The target is a surface-adhesin protein E-like domain-containing protein from Fluviicoccus.

Target sequence: MRILPLALLAALPLLAHAETWSPAASRDGDTWTVDTDSIKSLTVAGKTVKQVSVRAKYKEITEDLGRQYNEVQTTDIYDCAGNTSATREEKQSLSGKPVHSRTTPDDQLEYIDIFPNTASADIAKVVCGK

Starting nanobody, numbered sequentially along its chain: QVQLVESGGGLVQAGGSLRLSCAASGFTFSDILMAWYRQAPGKEREWVAAIRWSDGKTRYADSVKGRFTISRDNAKNTVYLQMNSLKPEDTAVYYCNVRDLGSGPGKPRYWGQGTQVTVSA

Every structure and every effect on binding here is computed rather than measured.

## Mutant 1: L33V and S103T

We begin with L33V in the binder's CDR1 and S103T in CDR3. Leu33 rests against target Ile112, while Ser103 only grazes target Ala119 and Ser120. The predicted change in binding is essentially none, so we keep the starting design. Val33 just reaches Ile112, and Thr103 keeps serine's faint contacts, suggesting that looser packing at 33 is tolerable.

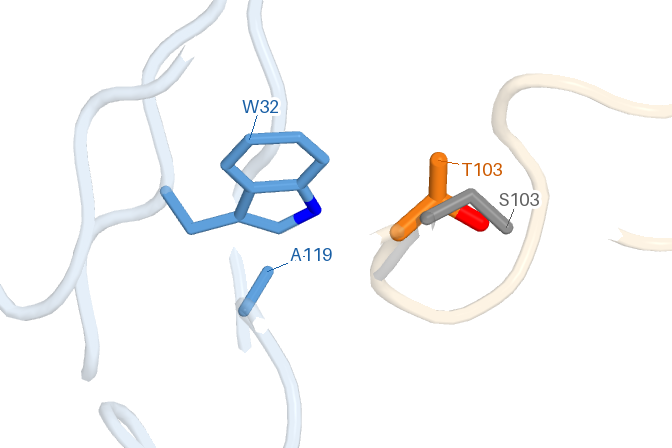
S103T, with the old side chain gray, the new one orange, and target Trp32 and Ala119 blue. Dashes in these pictures mark polar contacts in a single prediction; only those that persist from model to model count as bonds in the text.

## Mutant 2: R109L

R109L replaces a CDR3 arginine that brushes target Asp64, Glu90 and Glu110. This change leaves the binder's predicted affinity about the same, and we set it aside. Leu109 skims target Ile112, and the pose shifts, costing binder Leu33 its packing and binder Arg52 its salt bridge to target Asp113. The contacts don't explain why those losses are tolerated.

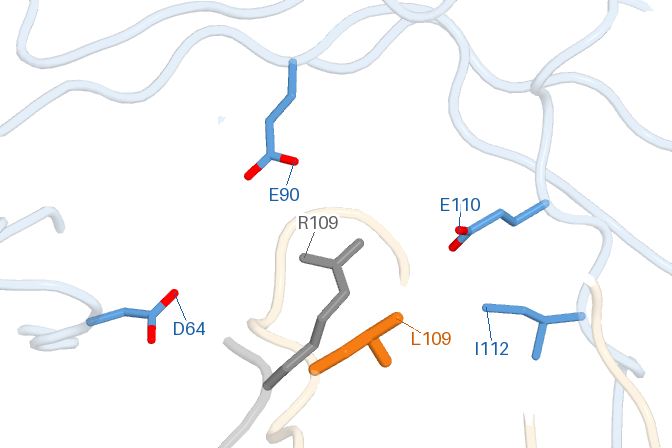
R109L with target Asp64, Glu90, Glu110 and Ile112.

## Mutant 3: G102R and G106D

Now take G102R and G106D in CDR3. Gly102 lightly contacts target Arg27, Thr118 and Ala119, and Gly106 makes a backbone hydrogen bond to target Tyr58. The pair is predicted to make the nanobody bind better, and we carry both forward. Asp106 keeps that bond, Arg102 makes only glancing contact, and binder Pro105 loses its bond to target Trp32 and its packing against target Asp76. Replacing glycines may stiffen the loop, but we can't credit either replacement alone.

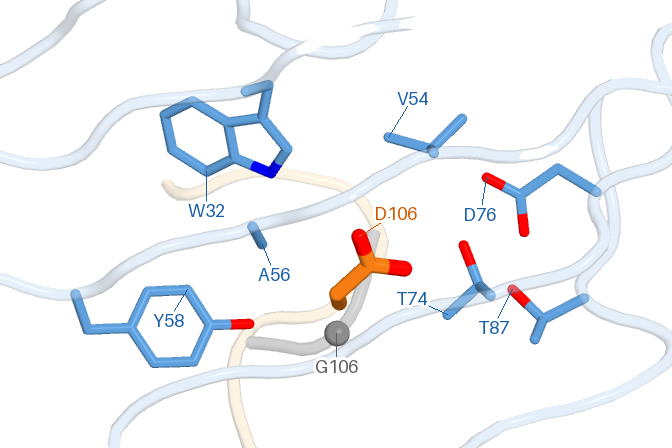
G106D among target residues including Trp32, Tyr58 and Asp76.

## Mutant 4: R102Y and P105T

R102Y and P105T alter CDR3 residues with marginal contacts: Arg102 to target Thr118 and Ala119, Pro105 to target Ser120. Here the pair lowers predicted binding and is dropped. Tyr102 grazes target Pro116 and Asn117, and Thr105 finds no lasting partner. Losing arginine's charge or proline's rigidity could be responsible.

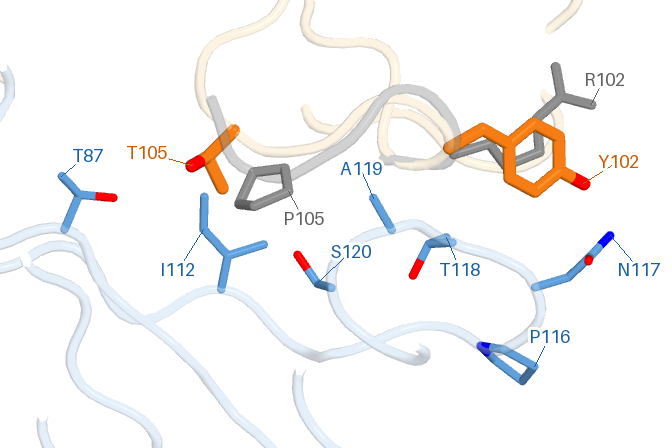
R102Y and P105T with the target stretch from Pro116 to Ser120.

## Mutant 5: R99W and K107Y

R99W and K107Y put aromatic rings into CDR3. Arg99 forms a salt bridge with target Glu110, while Lys107 pairs with target Asp30 and lies against target Tyr58. Judged against the best design so far, the mutant has greatly diminished predicted binding, so both basic residues stay. No reliable bound arrangement emerges, plausibly because neutral rings cannot replace those charge pairs.

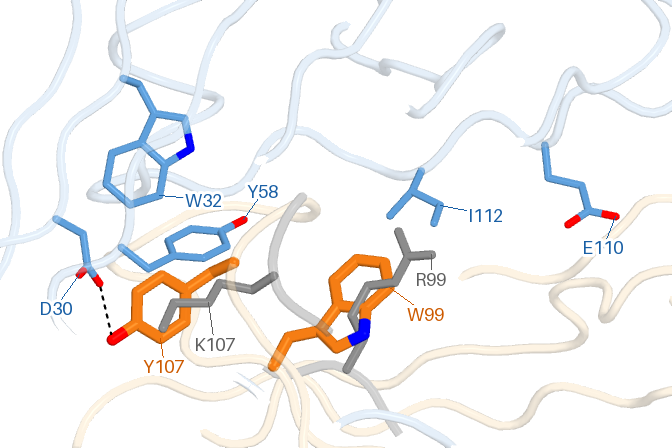
R99W and K107Y with target Asp30, Tyr58 and Glu110.

## Mutant 6: R109Y

With R109Y we return to CDR3's Arg109, which now forms a salt bridge with target Asp64. Versus the best design so far, predicted binding is far weaker, and we keep arginine. The complex is too uncertain to assign contacts. Leucine was tolerated before this bridge formed, so the charge may matter more now, or tyrosine may simply fit badly.

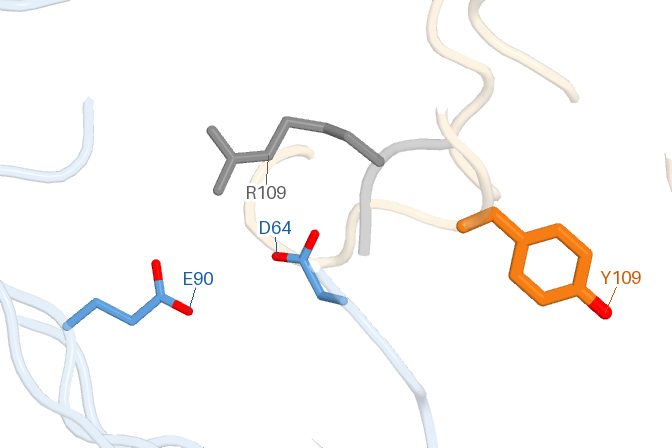
R109Y with target Asp64 and Glu90.

## Mutant 7: S103R and P105V

Consider S103R and P105V in CDR3, where Ser103 has no consistent partner and Pro105 skims target Ser120. The computed change in binding is negligible, and neither is kept. Yet Arg103 forms salt bridges with target Asp28 and Asp30, and Val105 settles against target Ile112. Perhaps the costs of shedding water and ordering the loop cancel these gains.

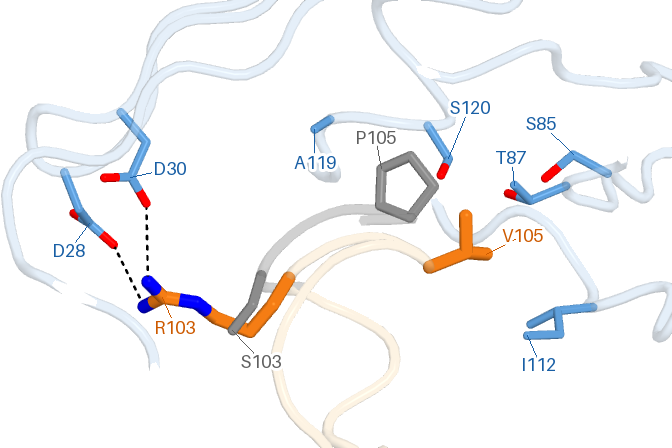
S103R and P105V with target Asp28, Asp30, Ile112 and Ser120.

## Mutant 8: S30G and P108V

S30G changes a CDR1 serine with no persistent target contact, and P108V a CDR3 proline that leans on target Thr62. Together they increase the binder's predicted affinity, and both go forward. Neither new residue holds on to the target. Instead, binder Trp47 gains a hydrogen bond to target Glu110, while binder Arg109 presses against target Asp64 and gains a salt bridge to target Glu90. The benefit looks indirect, perhaps from a freer backbone letting other residues settle.

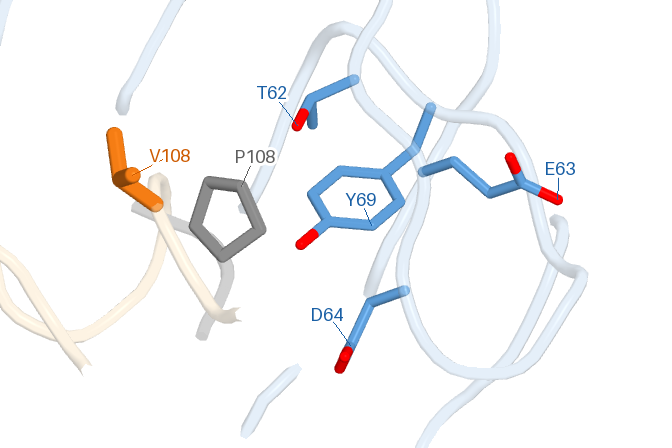
P108V with target Thr62, Glu63, Asp64 and Tyr69.

## Mutant 9: D31N and L101Q

D31N in CDR1 and L101Q in CDR3 both change residues lying against target Phe115. They make the nanobody bind worse in the prediction, so we discard them. Both new side chains still meet the ring, but binder Asp106 loses a backbone hydrogen bond to target Tyr69. Polar glutamine probably suits phenylalanine less well than leucine does, though Asp31's charge may also count.

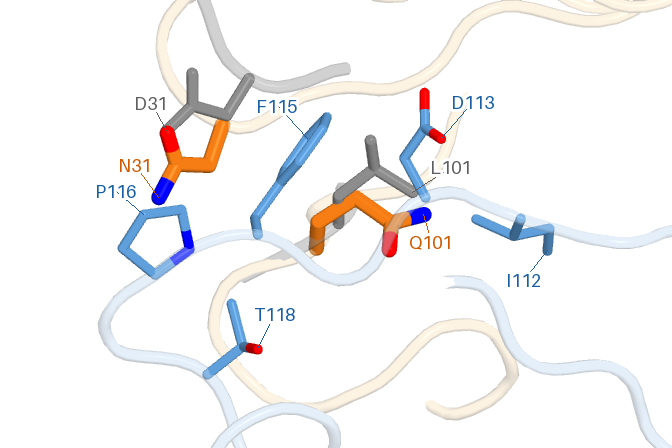
D31N and L101Q with target Phe115 and its neighbors.

## Mutant 10: R99S and L101G

R99S and L101G shorten CDR3 side chains: Arg99, paired with target Glu110, and Leu101, against target Phe115. Here predicted binding falls sharply, and neither is retained. The binder can't be placed with confidence. Removing a salt bridge and a hydrophobic contact together probably leaves this part of the loop poorly anchored.

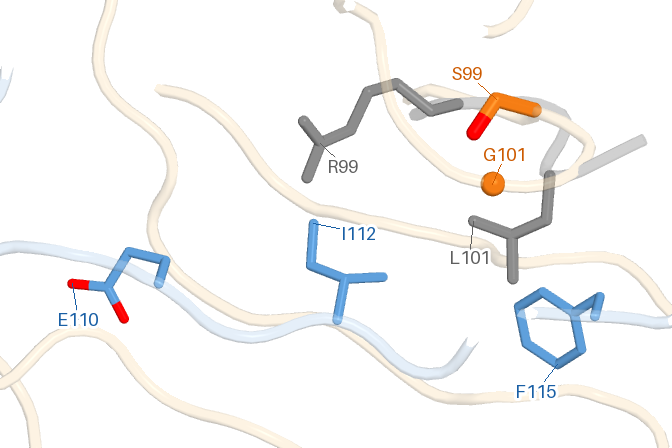
R99S and L101G with target Glu110, Ile112 and Phe115.

## Mutant 11: D31I and R109Y

Now D31I in CDR1 accompanies R109Y in CDR3. Asp31 contacts target Phe115, and Arg109 bridges target Asp64 and Glu90. Compared with the best design so far, the pair confers much poorer predicted binding and is rejected. There is no trustworthy pose to inspect. R109Y alone had a similar effect earlier, making it the likely cause and leaving isoleucine's effect unknown.

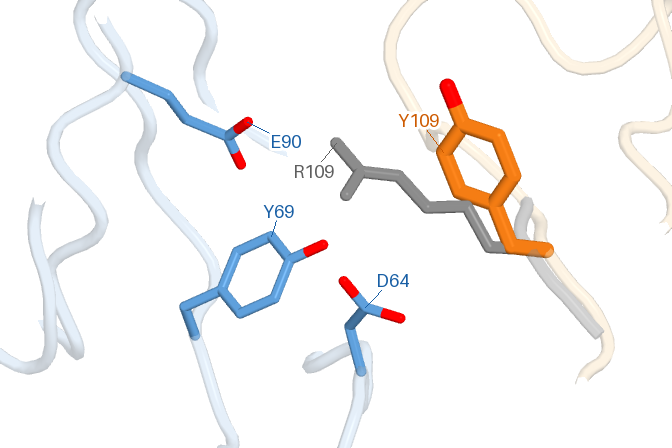
R109Y laid onto the earlier design's pose, with target Asp64, Tyr69 and Glu90.

## Mutant 12: G104D

G104D adds a side chain at a CDR3 position with no stable target contact. Against the best design so far, modelled binding is stronger, and we adopt it. Asp104 nestles against target Trp32 and hydrogen-bonds to target Tyr58, whose hydroxyl suits a carboxylate. Packing also appears between binder Glu44 and target Arg102, binder Arg99 and target Ile112, and binder Arg102 and target Phe115, which binder Arg52 releases. This replacement earns the credit alone, probably by anchoring the loop.

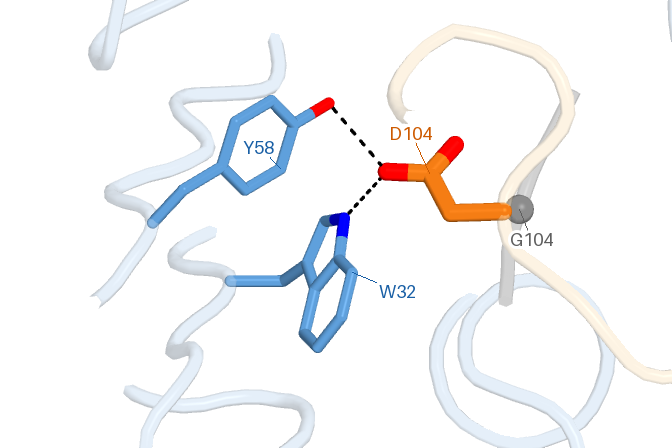
G104D with target Trp32 and Tyr58.

## Mutant 13: R99Y and S103H

Next come R99Y and S103H in CDR3. Arg99 pairs with target Glu110 and lies along target Ile112, while Ser103 brushes target Thr118. The predicted change in binding is a large decrease, so we keep neither. No dependable complex results. Every mutant replacing Arg99 has behaved this way, which implicates its salt bridge, although each carries a second replacement.

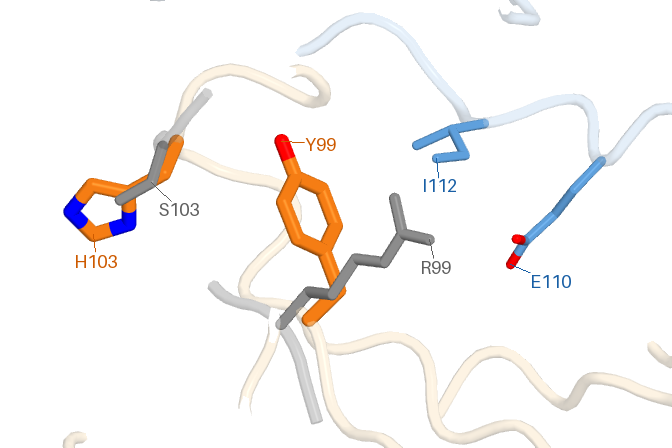
R99Y and S103H with target Glu110 and Ile112.

## Mutant 14: R102L

R102L replaces the CDR3 arginine now resting on target Phe115. This change greatly decreases the binder's predicted affinity, and arginine stays. Leu102 merely grazes target Thr118. Binder Arg52 returns to Phe115, but binder Trp47 loses its hydrogen bond to target Glu110. Arginine's reach and flat, charged tip may suit the aromatic ring in a way leucine can't match.

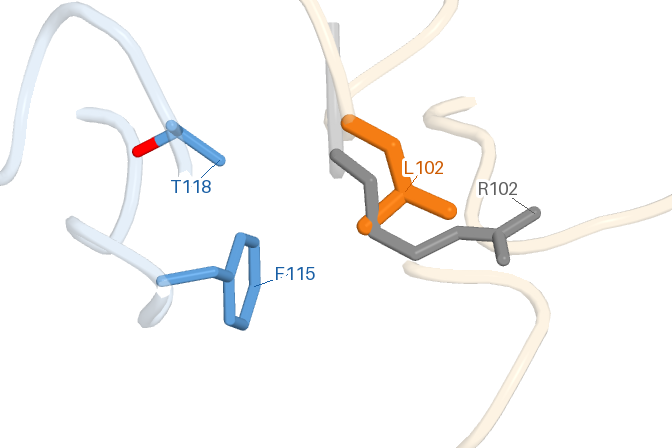
R102L with target Phe115 and Thr118.

## Mutant 15: D104T

D104T changes the CDR3 aspartate that meets target Trp32 and hydrogen-bonds to target Tyr58. It is predicted to make the nanobody bind worse, so we retain aspartate. Thr104 preserves the packing but loses the bond, suggesting that contact with Trp32 alone doesn't give the full benefit.

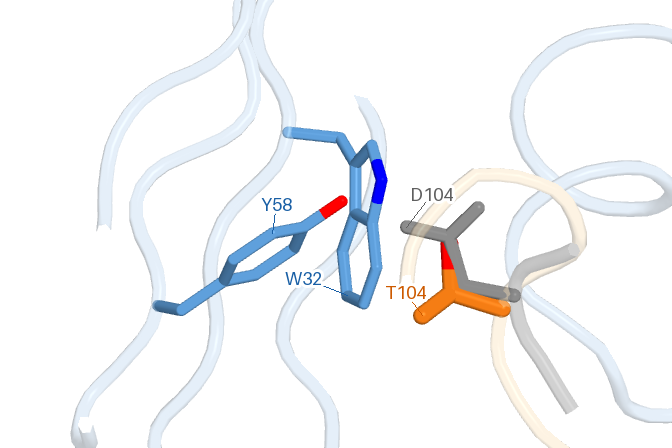
D104T with target Trp32 and Tyr58.

## Mutant 16: D31N and D104N

D31N and D104N neutralize CDR1's Asp31, beside target Phe115, and CDR3's Asp104, beside target Trp32 and Tyr58. Here the pair lowers computed binding and is set aside. Asn31 loses regular contact, while Asn104 keeps Trp32 but not the Tyr58 bond. As with threonine, this points to the carboxylate being the better acceptor, though position 31 may contribute.

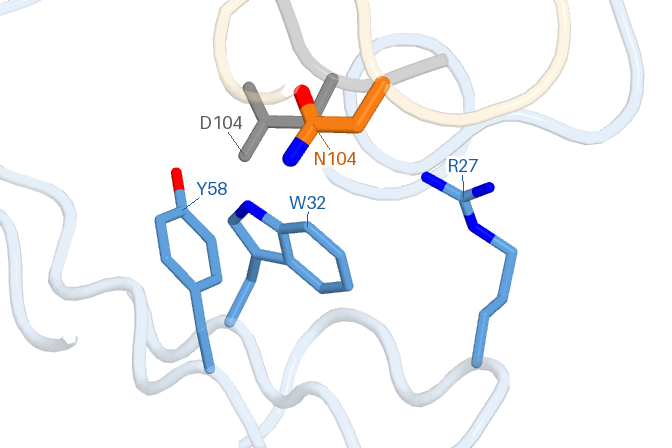
D104N with target Arg27, Trp32 and Tyr58.

## Mutant 17: A35G

A35G removes the methyl group from a CDR1 alanine that just reaches target Glu110. Judged against the best design so far, it confers diminished predicted binding, and alanine stays. Gly35 makes no sustained contact, and binder Glu46 loses its hydrogen bond to target Gln108. Alanine may help by supporting the binding face.

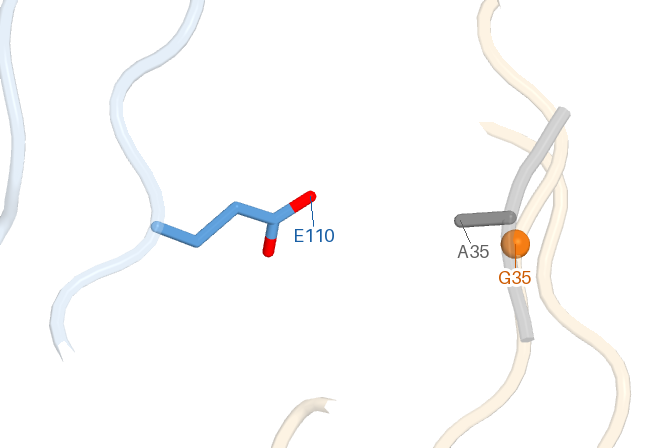
A35G with target Glu110.

## Mutant 18: L101Y and S103A

L101Y and S103A alter CDR3 where Leu101 meets target Phe115 and Ser103 skims target Thr118. Versus the best design so far, expected binding is far weaker, and we take neither. Tyr101 contacts both target Ile112 and Phe115, Ala103 has no regular partner, and binder Arg102 loses Phe115. The larger ring may crowd out that arginine.

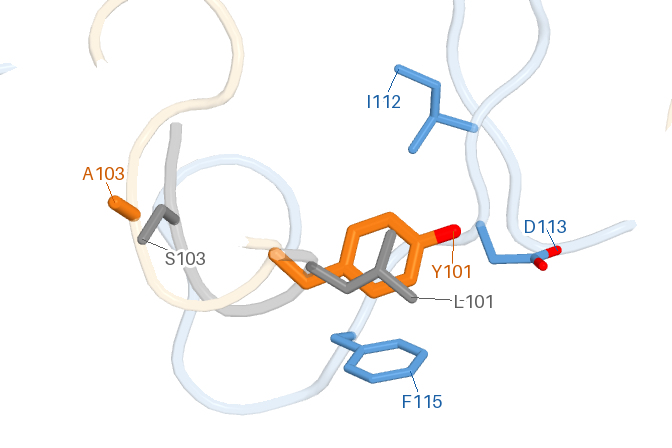
L101Y and S103A with target Ile112, Asp113 and Phe115.

## What this target wants

The best design overall is mutant 12, carrying S30G, G102R, G104D, G106D and P108V. Its predicted binding is far better than the starting design's, and its interface is modelled with confidence.

Final sequence: QVQLVESGGGLVQAGGSLRLSCAASGFTFGDILMAWYRQAPGKEREWVAAIRWSDGKTRYADSVKGRFTISRDNAKNTVYLQMNSLKPEDTAVYYCNVRDLRSDPDKVRYWGQGTQVTVSA

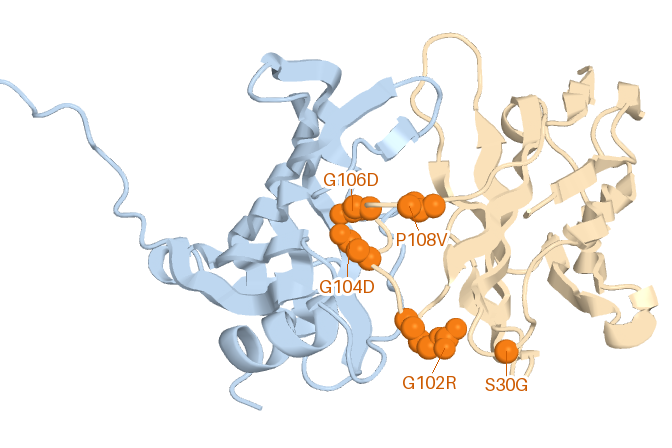
The whole final complex, with the target pale blue, the binder pale orange, and side chains that differ from the start as orange spheres.

The predictions favor positive side chains facing the target's acids: binder Arg99 at Glu110, Lys107 at Asp30, and Arg109 at Asp64 and Glu90. In CDR2, Arg52, Lys57 and Arg59 converge on target Asp113. The framework contributes too, with Tyr37 and Trp47 bonding to target Glu110, Glu46 to target Gln108, and Arg45 and Trp111 covering target Leu65. Those CDR2 and framework positions remain untested.

Around the target's aromatic residues, the predictions favor leucine at binder position 101 and arginine at 102 against Phe115, with Asp31 alongside. Aspartate at 104 serves both target Trp32 and Tyr58, and binder Ala35 is worth keeping despite its slight contact.

They argue against aromatic replacements for CDR3's basic residues, neutral substitutes for Asp104, and polar, tiny or bulky residues at 101, although much of that evidence comes from paired replacements. Extra contacts alone don't ensure better predicted binding, so favor those that leave these salt bridges and the CDR3 packing against target Phe115 in place.